Side-chain replacements in a minibinder against a STAS/SEC14 domain-containing protein

The binder covers a patch of β-strands and adjoining loops on a STAS/SEC14 domain-containing protein from Alphaproteobacteria. This surface combines aliphatic and aromatic side chains with exposed backbone and a few charged groups.

Target sequence: MNLRLQPVQVATGSDDQESQLVFHEGFLVAVLVRLSDEHGADIGKWFLEAGFGRVDDPNPPIFADLDEAQAWITSQLA

Starting binder, a helical design of 81 residues: PSRREALEYLAKIAIVAVILVQHPDDEELRRQIRGFLREFGRRYGFREYVDRLERIVENPNDLEKAVRLLKEIRRAARRAN

Folding the sequences together gives this model.
């Protein structure tokens, strides 16, 4: 199962957030955002800002890196 | 889903609308959010919010309007049961 990531910036508040659009088979399945300097121990980790269809989850984990995020998304799609 | 859960999902669609305004020539992204909005409106209603998001998707030139609408939807979700 192959995911395609597309880097974007997301302006969802007063600051832009480094983000990735995640596509599976040409369909948008997730938006991942990188946690900023104000998140302490979670700085630089990734959060599921939005999941669509099977990837939608009210309580997603915080991901240490994009590899972990992609593995998790793949597992939701399986 | 509950009213809160539906509005939380709509807020996720609204995040993609904000991204589209920042990438207004991305026809693939526009097509996908248009599809999300059509399906959401059909299943759950919320026509006032859906119509406003659809207008943003079709003319994605006002970032402040898109961000404001996202915040409105999030606020509505927090108030819902």
């Amino acid at each position: 199962m192959n995911l395609r990531l597309q880097p974007v910036q997301v302006a969802t508040g007063s600051d832009d957030q480094e983000s990735q659009l995640v596509f599976h088979e040409g369909f948008l399945v997730a938006v991942l955002v990188r946690l900023s300097d104000e998140h302490g121990a979670d700085i630089g980790k990734w959060f599921l800002e939005a999941g669509f269809g099977r990837v939608d989850d009210p309580n997603p984990p915080i991901f240490a890196d994009l590899d972990e995020a992609q593995a998790w998304i793949t597992s939701q799609l399986a | 889903p509950s009213r809160r859960e539906a509005l939380e999902y709509l807020a996720k669609i609204a995040i993609v609308a904000v991204i589209l305004v920042q990438h207004p020539d991305d026809e693939e992204l526009r097509r996908q959010i248009r599809g999300f909005l059509r399906e959401f409106g059909r299943r759950y209603g919320f026509r006032e919010y859906v119509d406003r998001l659809e207008r943003i998707v079709e003319n994605p030139n006002d970032l402040e309007k898109a961000v404001r609408l996202l915040k409105e939807i999030r606020r509505a979700a927090r108030r819902a049961n």

All structures and effects on binding described here come from prediction, not from laboratory measurement. Each step makes one or two replacements in the parent, the best design so far. Residues belong to the binder unless marked as the target's.

Step 1. Should the binder carry Lys12→Leu and Phe36→Ile, its predicted affinity falls sharply. In the parent, Lys12 on helix 1 lies against target Ala50 and Phe52 and forms a salt bridge with target Asp56. Phe36 on helix 2 meets target Leu28 and Phe52. The variant cannot be placed reliably. Leucine cannot form the salt bridge, which is a possible cause, but the two replacements are not separated.

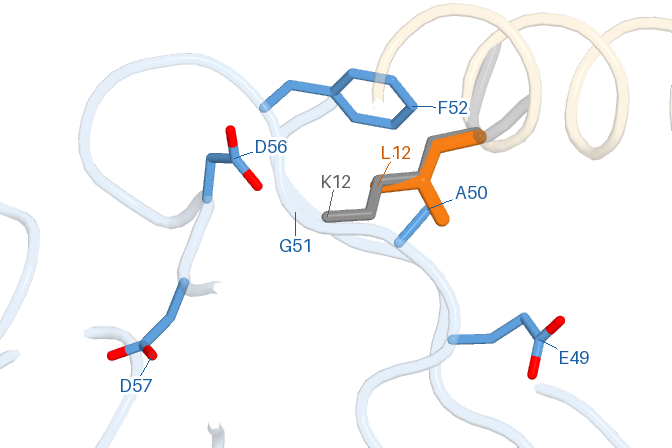
Lys12→Leu, overlaid on the parent's pose near target Ala50, Phe52 and Asp56, with the old side chain gray, the new one orange and target residues blue. Each close-up shows one of several predicted models, with close polar atoms joined by dashes; only those that persist from model to model count as bonds in the text.

Step 2. The binder is changed by Lys12→Asn and Val16→Ala. What follows for predicted binding is severe impairment. Val16 on helix 1 rests on target Leu28 and Phe52 in the parent. Shortening two side chains one turn apart may remove too much support around target Phe52, though the variant's pose is too uncertain to tell. The starting design remains the parent.

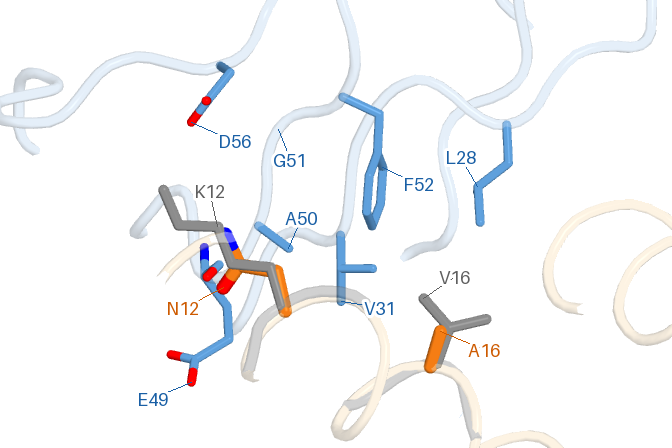
Lys12→Asn and Val16→Ala, overlaid on the parent's pose near target Leu28, Phe52 and Asp56.

Step 3. With Phe36→Leu, modelled binding comes out stronger than for the parent. Leucine keeps the contact with target Phe52 and gives up target Leu28. Elsewhere, Glu28 reaches target Phe23, while Gln22 loses a hydrogen bond to the backbone of target Gln9 and Leu70 leaves target Thr12. A smaller hydrophobic side chain may let helix 2 settle more comfortably. Leu36 is carried forward.

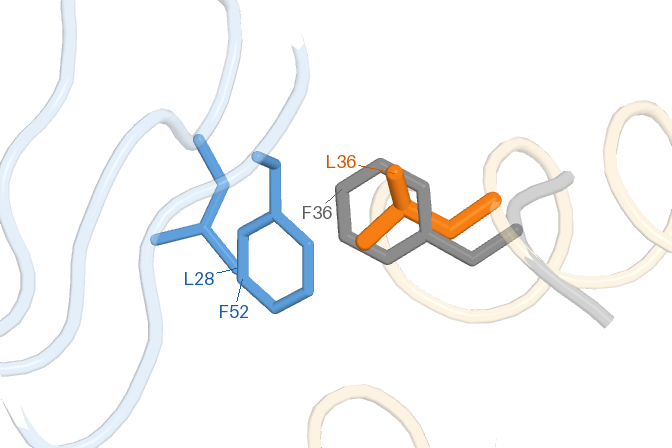
Phe36→Leu beside target Leu28 and Phe52.

Step 4. Should the binder carry Val16→Glu and Leu36→Asp, its affinity is expected to drop steeply. Both parent residues touch target Phe52, and the variant has no dependable pose. Burying carboxylates against a nonpolar patch probably costs them their hydration without supplying a partner. Neither is kept.

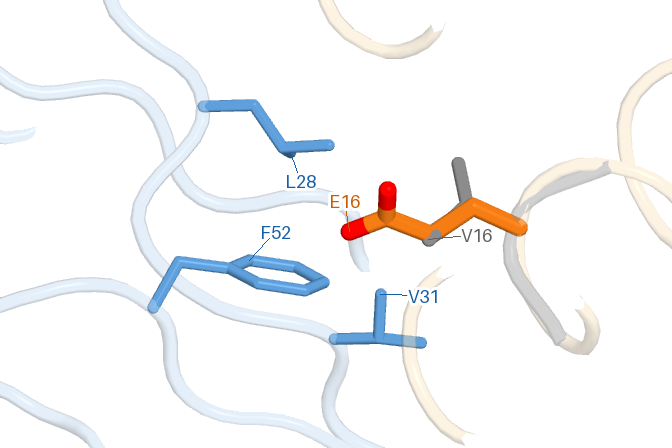
Val16→Glu, overlaid on the parent's pose near target Leu28, Val31 and Phe52.

Step 5. The binder is changed by Val16→Ala alone, and the predicted result is enhanced binding. Alanine only grazes target Leu28 and Phe52, where valine sits against both, and Gln22 gains contact with target Ala11. Less bulk here may allow the rest of helix 1 to fit better. Ala16 joins the parent.

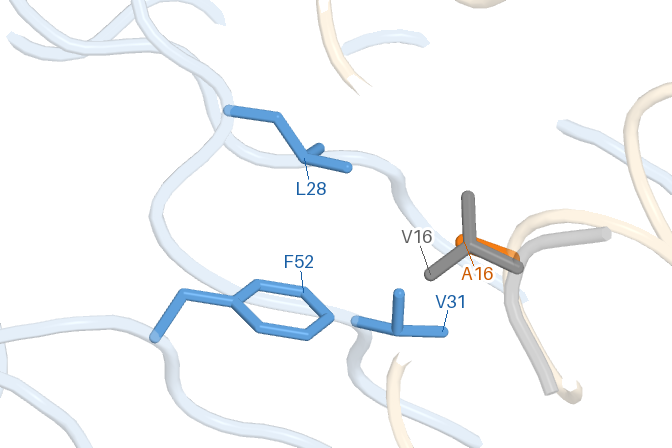
Val16→Ala facing target Leu28, Val31 and Phe52.

Step 6. With Tyr9→Ile and Ile15→Arg, both on helix 1, computed binding is far weaker than for the parent. Tyr9 lies against target Phe52 and Asp56 and hydrogen-bonds to the backbone of target Gly53, which an isoleucine side chain cannot do. Ile15 contacts target Glu49. Arginine could in principle pair with that acid, but no trustworthy pose emerges, and either replacement could be responsible. Both are dropped.

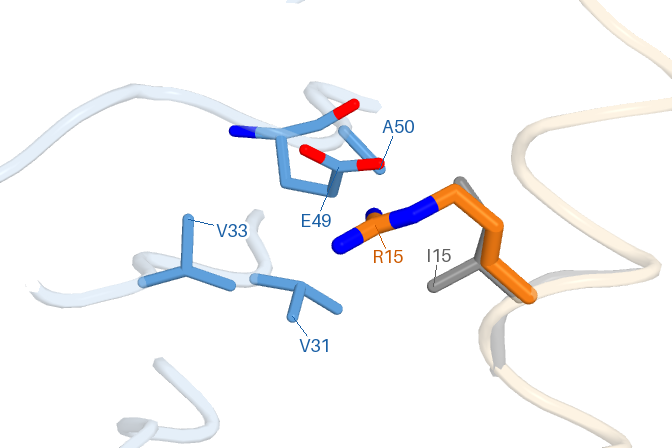
Ile15→Arg, overlaid on the parent's pose near target Val31, Val33 and Glu49.

Step 7. Should the binder carry Lys12→Asn and Val67→Glu, its predicted affinity rises. Asn12 still touches target Ala50 and Phe52, and trades the salt bridge for hydrogen bonds to target Asp56 and the backbone of target Gly51. Position 67 on helix 4 makes no consistent contact before or after. The short amide is thus the likelier contributor, though it is not isolated, and both replacements are kept. Asn12 and Ala16, which fare badly in step 2, now sit in an improved design, so their effect appears to depend on the background, perhaps on Leu36.

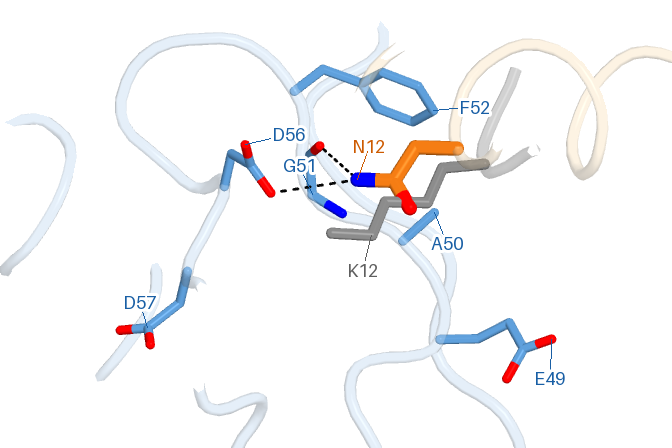
Lys12→Asn among target Ala50, Gly51, Phe52 and Asp56.

Step 8. The binder is changed by Ala16→Leu and Gln22→Met. A large impairment of modelled binding follows. Leucine restores fuller contact with target Leu28 and Phe52. Methionine, at the end of helix 1, lies along target Gln9, Val10 and Ala11 but lacks glutamine's hydrogen bond to the Ala11 backbone. Asn12 also loses its bond to target Asp56, and Ile13 leaves target Phe52, suggesting that added bulk displaces the helix. The parent stays.

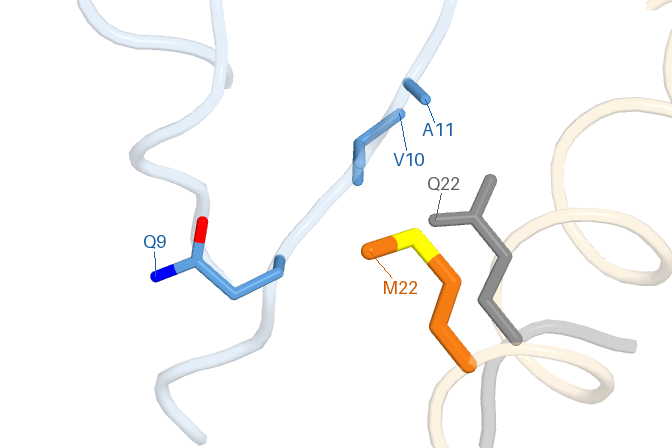
Gln22→Met alongside target Gln9, Val10 and Ala11.

Step 9. With Leu29→Gly, predicted binding comes out much weaker than for the parent. Leu29 on helix 2 covers target Leu21, and without it the binder's placement becomes uncertain. Glycine both removes a hydrophobic contact and tends to loosen helices, and either could explain the loss. Leu29 is retained.

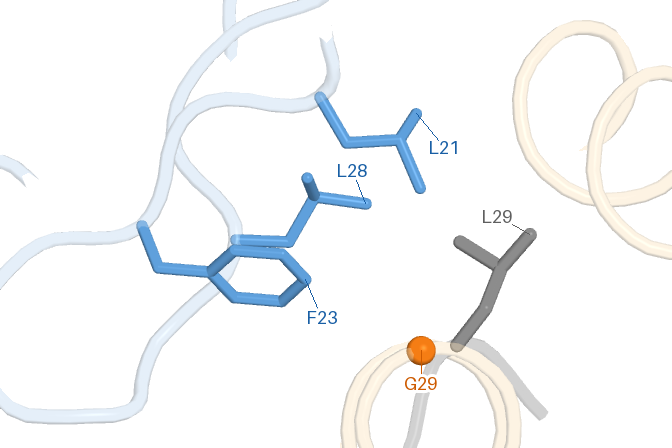
Leu29→Gly near target Leu21, Phe23 and Leu28.

Step 10. Should the binder carry Asp26→Tyr, its computed affinity holds steady. In the loop between helices 1 and 2, a hydrogen bond to target Gln6 gives way to packing against target Gln6 and Leu21. The two interactions seem to be of similar value, and the parent is unchanged.

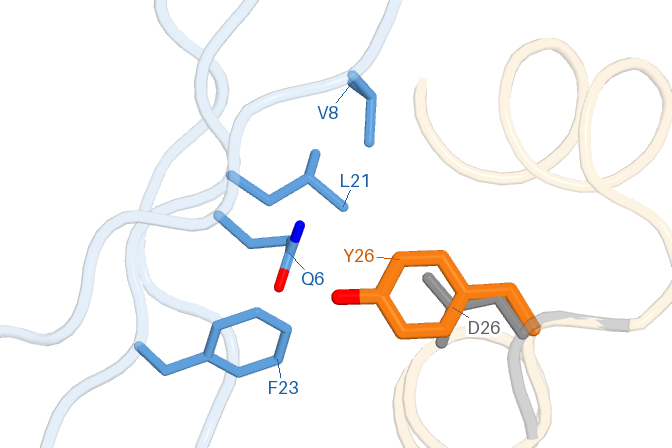
Asp26→Tyr beside target Gln6 and Leu21.

Step 11. The binder is changed by His23→Asn and Leu36→Met. What follows in the prediction is greatly impaired binding. Like histidine, Asn23 in the loop touches target Val8 and bonds to the backbone of target Gln9, while Met36 stays on target Phe52. Ile15 gains target Ala50 and Ile13 loses target Phe52. These small shifts do not explain so large a loss. Neither replacement is kept.

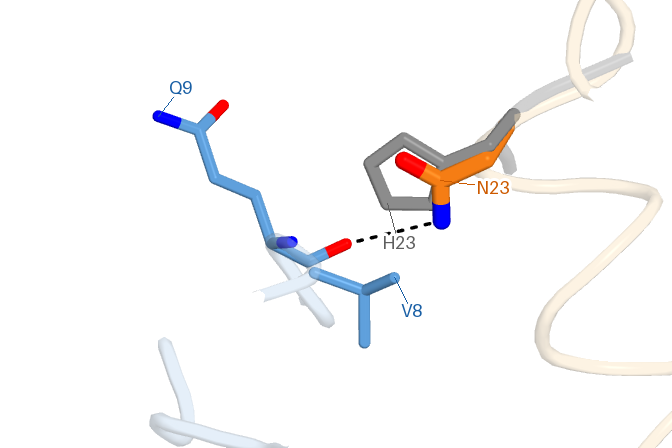
His23→Asn next to target Val8 and Gln9.

Step 12. With Glu28→Trp on helix 2, expected binding is about equal to the parent's. The salt bridge to target Arg4 disappears, but tryptophan keeps contact with target Phe23 and adds packing and a backbone hydrogen bond at target Gly26. Gain and loss apparently cancel, and Glu28 stays.

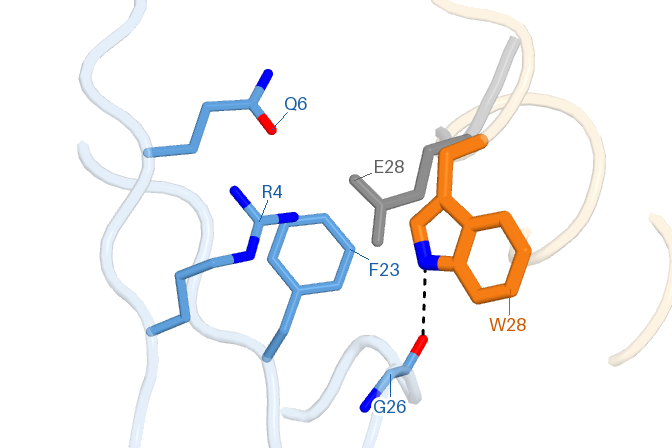
Glu28→Trp near target Arg4, Phe23 and Gly26.

Step 13. Should the binder carry Gln32→Asn, its modelled affinity is essentially unchanged. Either amide reaches from helix 2 to hydrogen-bond with the backbone of target Gly26 and Leu28 and to lie against target Phe27 and Leu28. The shorter side chain seems sufficient but offers no advantage, so Gln32 remains.

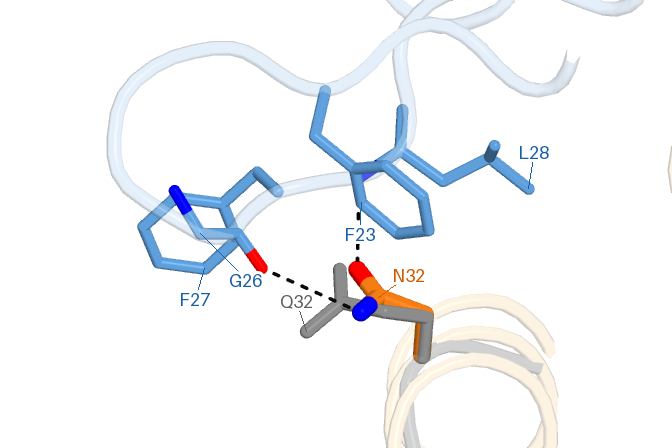
Gln32→Asn against target Gly26, Phe27 and Leu28.

Step 14. The binder is changed by Gln22→Ile and Arg74→Met, and predicted binding is severely impaired. The new side chains can supply neither Gln22's bond to the backbone of target Ala11 nor the salt bridge from Arg74 on helix 4 to target Glu49. No reliable pose is found, and either loss may contribute. The pair is discarded.

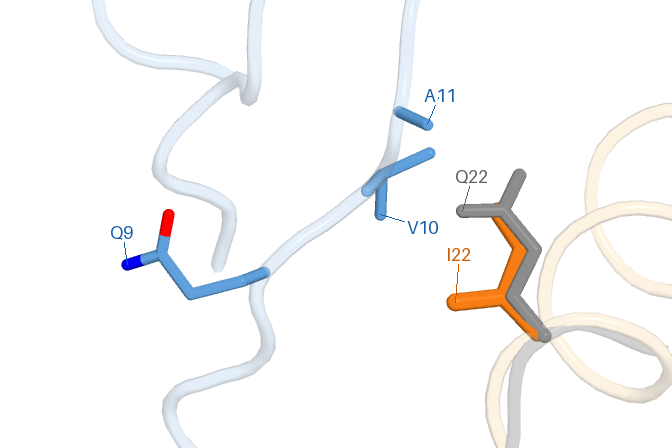
Gln22→Ile, overlaid on the parent's pose near target Gln9, Val10 and Ala11.

Step 15. With Arg74→Lys, computed binding roughly matches the parent's. Lysine keeps the positive charge but makes no lasting contact with the target, while Ile15 picks up target Ala50. The salt bridge therefore looks dispensable, which points tentatively to position 22 as the problem in step 14. Arg74 stays.

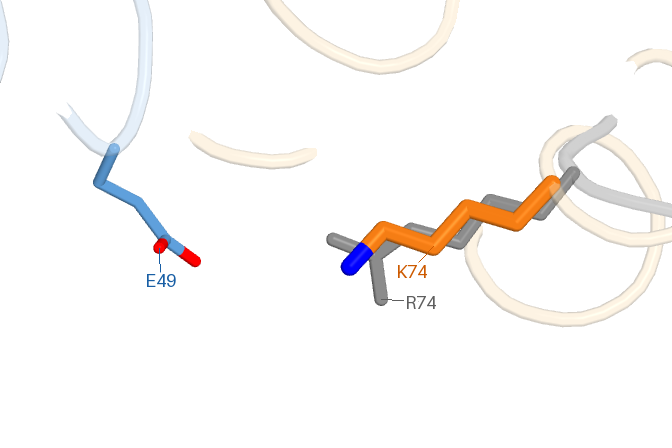
Arg74→Lys near target Glu49.

Step 16. Should the binder carry Leu36→Ile, its affinity is predicted to stay level. Isoleucine touches target Leu28 as well as Phe52, while Ile13 loses its contact with the latter. This tolerance suggests that Leu12 is the larger liability in step 1, although the backgrounds differ. Leu36 remains.

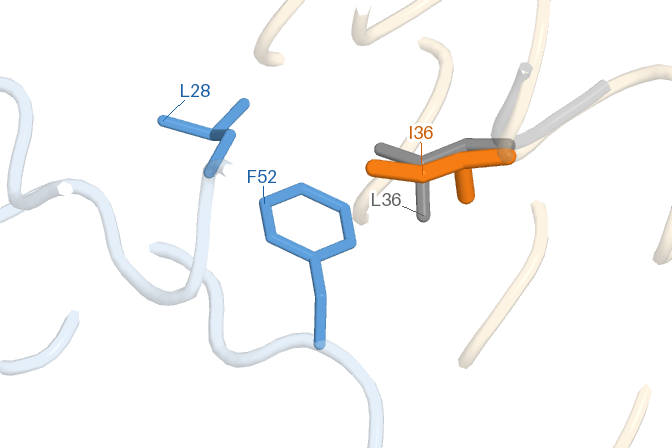
Leu36→Ile beside target Leu28 and Phe52.

Step 17. The binder is changed by Ile15→Leu and Glu28→Arg. What follows is a large loss of modelled binding. Leu15 keeps contact with target Glu49 and adds target Val31. Arg28 still touches target Phe23 but puts a positive charge near target Arg4, where the parent has a salt bridge. Repulsion is a plausible cause, though Leu15 is not tested alone. Both are dropped.

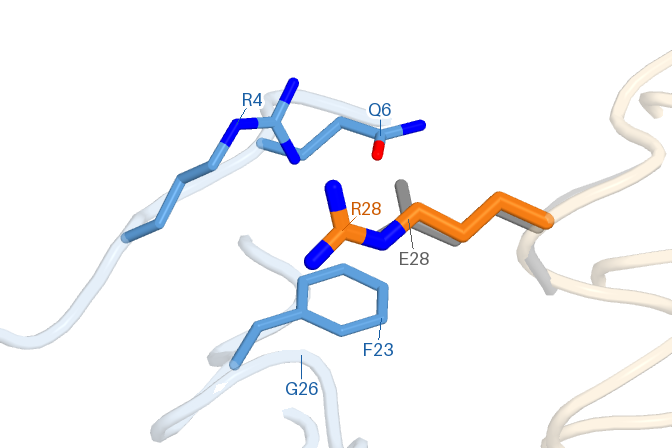
Glu28→Arg near target Arg4 and Phe23.

The best design is the one from step 7, carrying Lys12→Asn, Val16→Ala, Phe36→Leu and Val67→Glu. It is predicted to bind far better than the start, with a confidently modelled interface.

Final sequence: PSRREALEYLANIAIAAVILVQHPDDEELRRQIRGLLREFGRRYGFREYVDRLERIVENPNDLEKAERLLKEIRRAARRAN

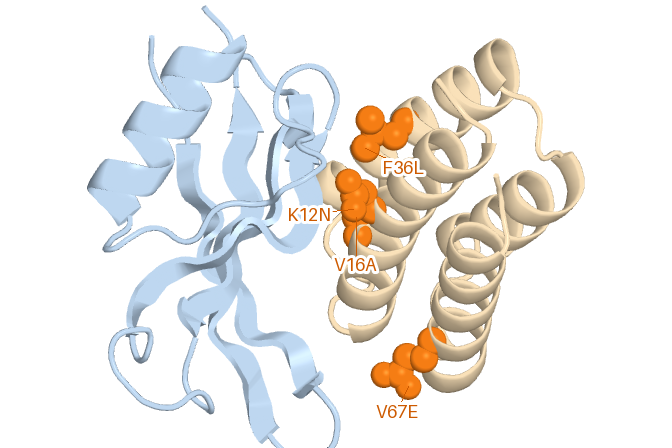
The whole final complex, with the target pale blue, the binder pale orange and side chains that differ from the start as orange spheres.

Against this target, the predictions favor hydrophobic cover of moderate bulk. Tyr9, Ile13 and Leu36 surround target Phe52, with isoleucine also acceptable at 36 and a small alanine preferred at 16. Leu29 covers target Leu21, and Ile15 rests on target Glu49. Ile19, which is never varied, spans target Val8, Val10, Leu21 and Val31.

Around this core, the favored design uses polar side chains to bond with the target's backbone: Asn12 to target Gly51, Gln22 to target Ala11, His23 to target Gln9, and either amide at 32 to target Gly26 and Leu28. Positions 26, 28 and 74 accept tyrosine, tryptophan and lysine, respectively.

The predictions argue directly against glycine at 29. From paired replacements only, they also suggest avoiding acids at 16 and 36, leucine at 12 or 16, nonpolar residues at 22, and a positive charge at 28 beside target Arg4.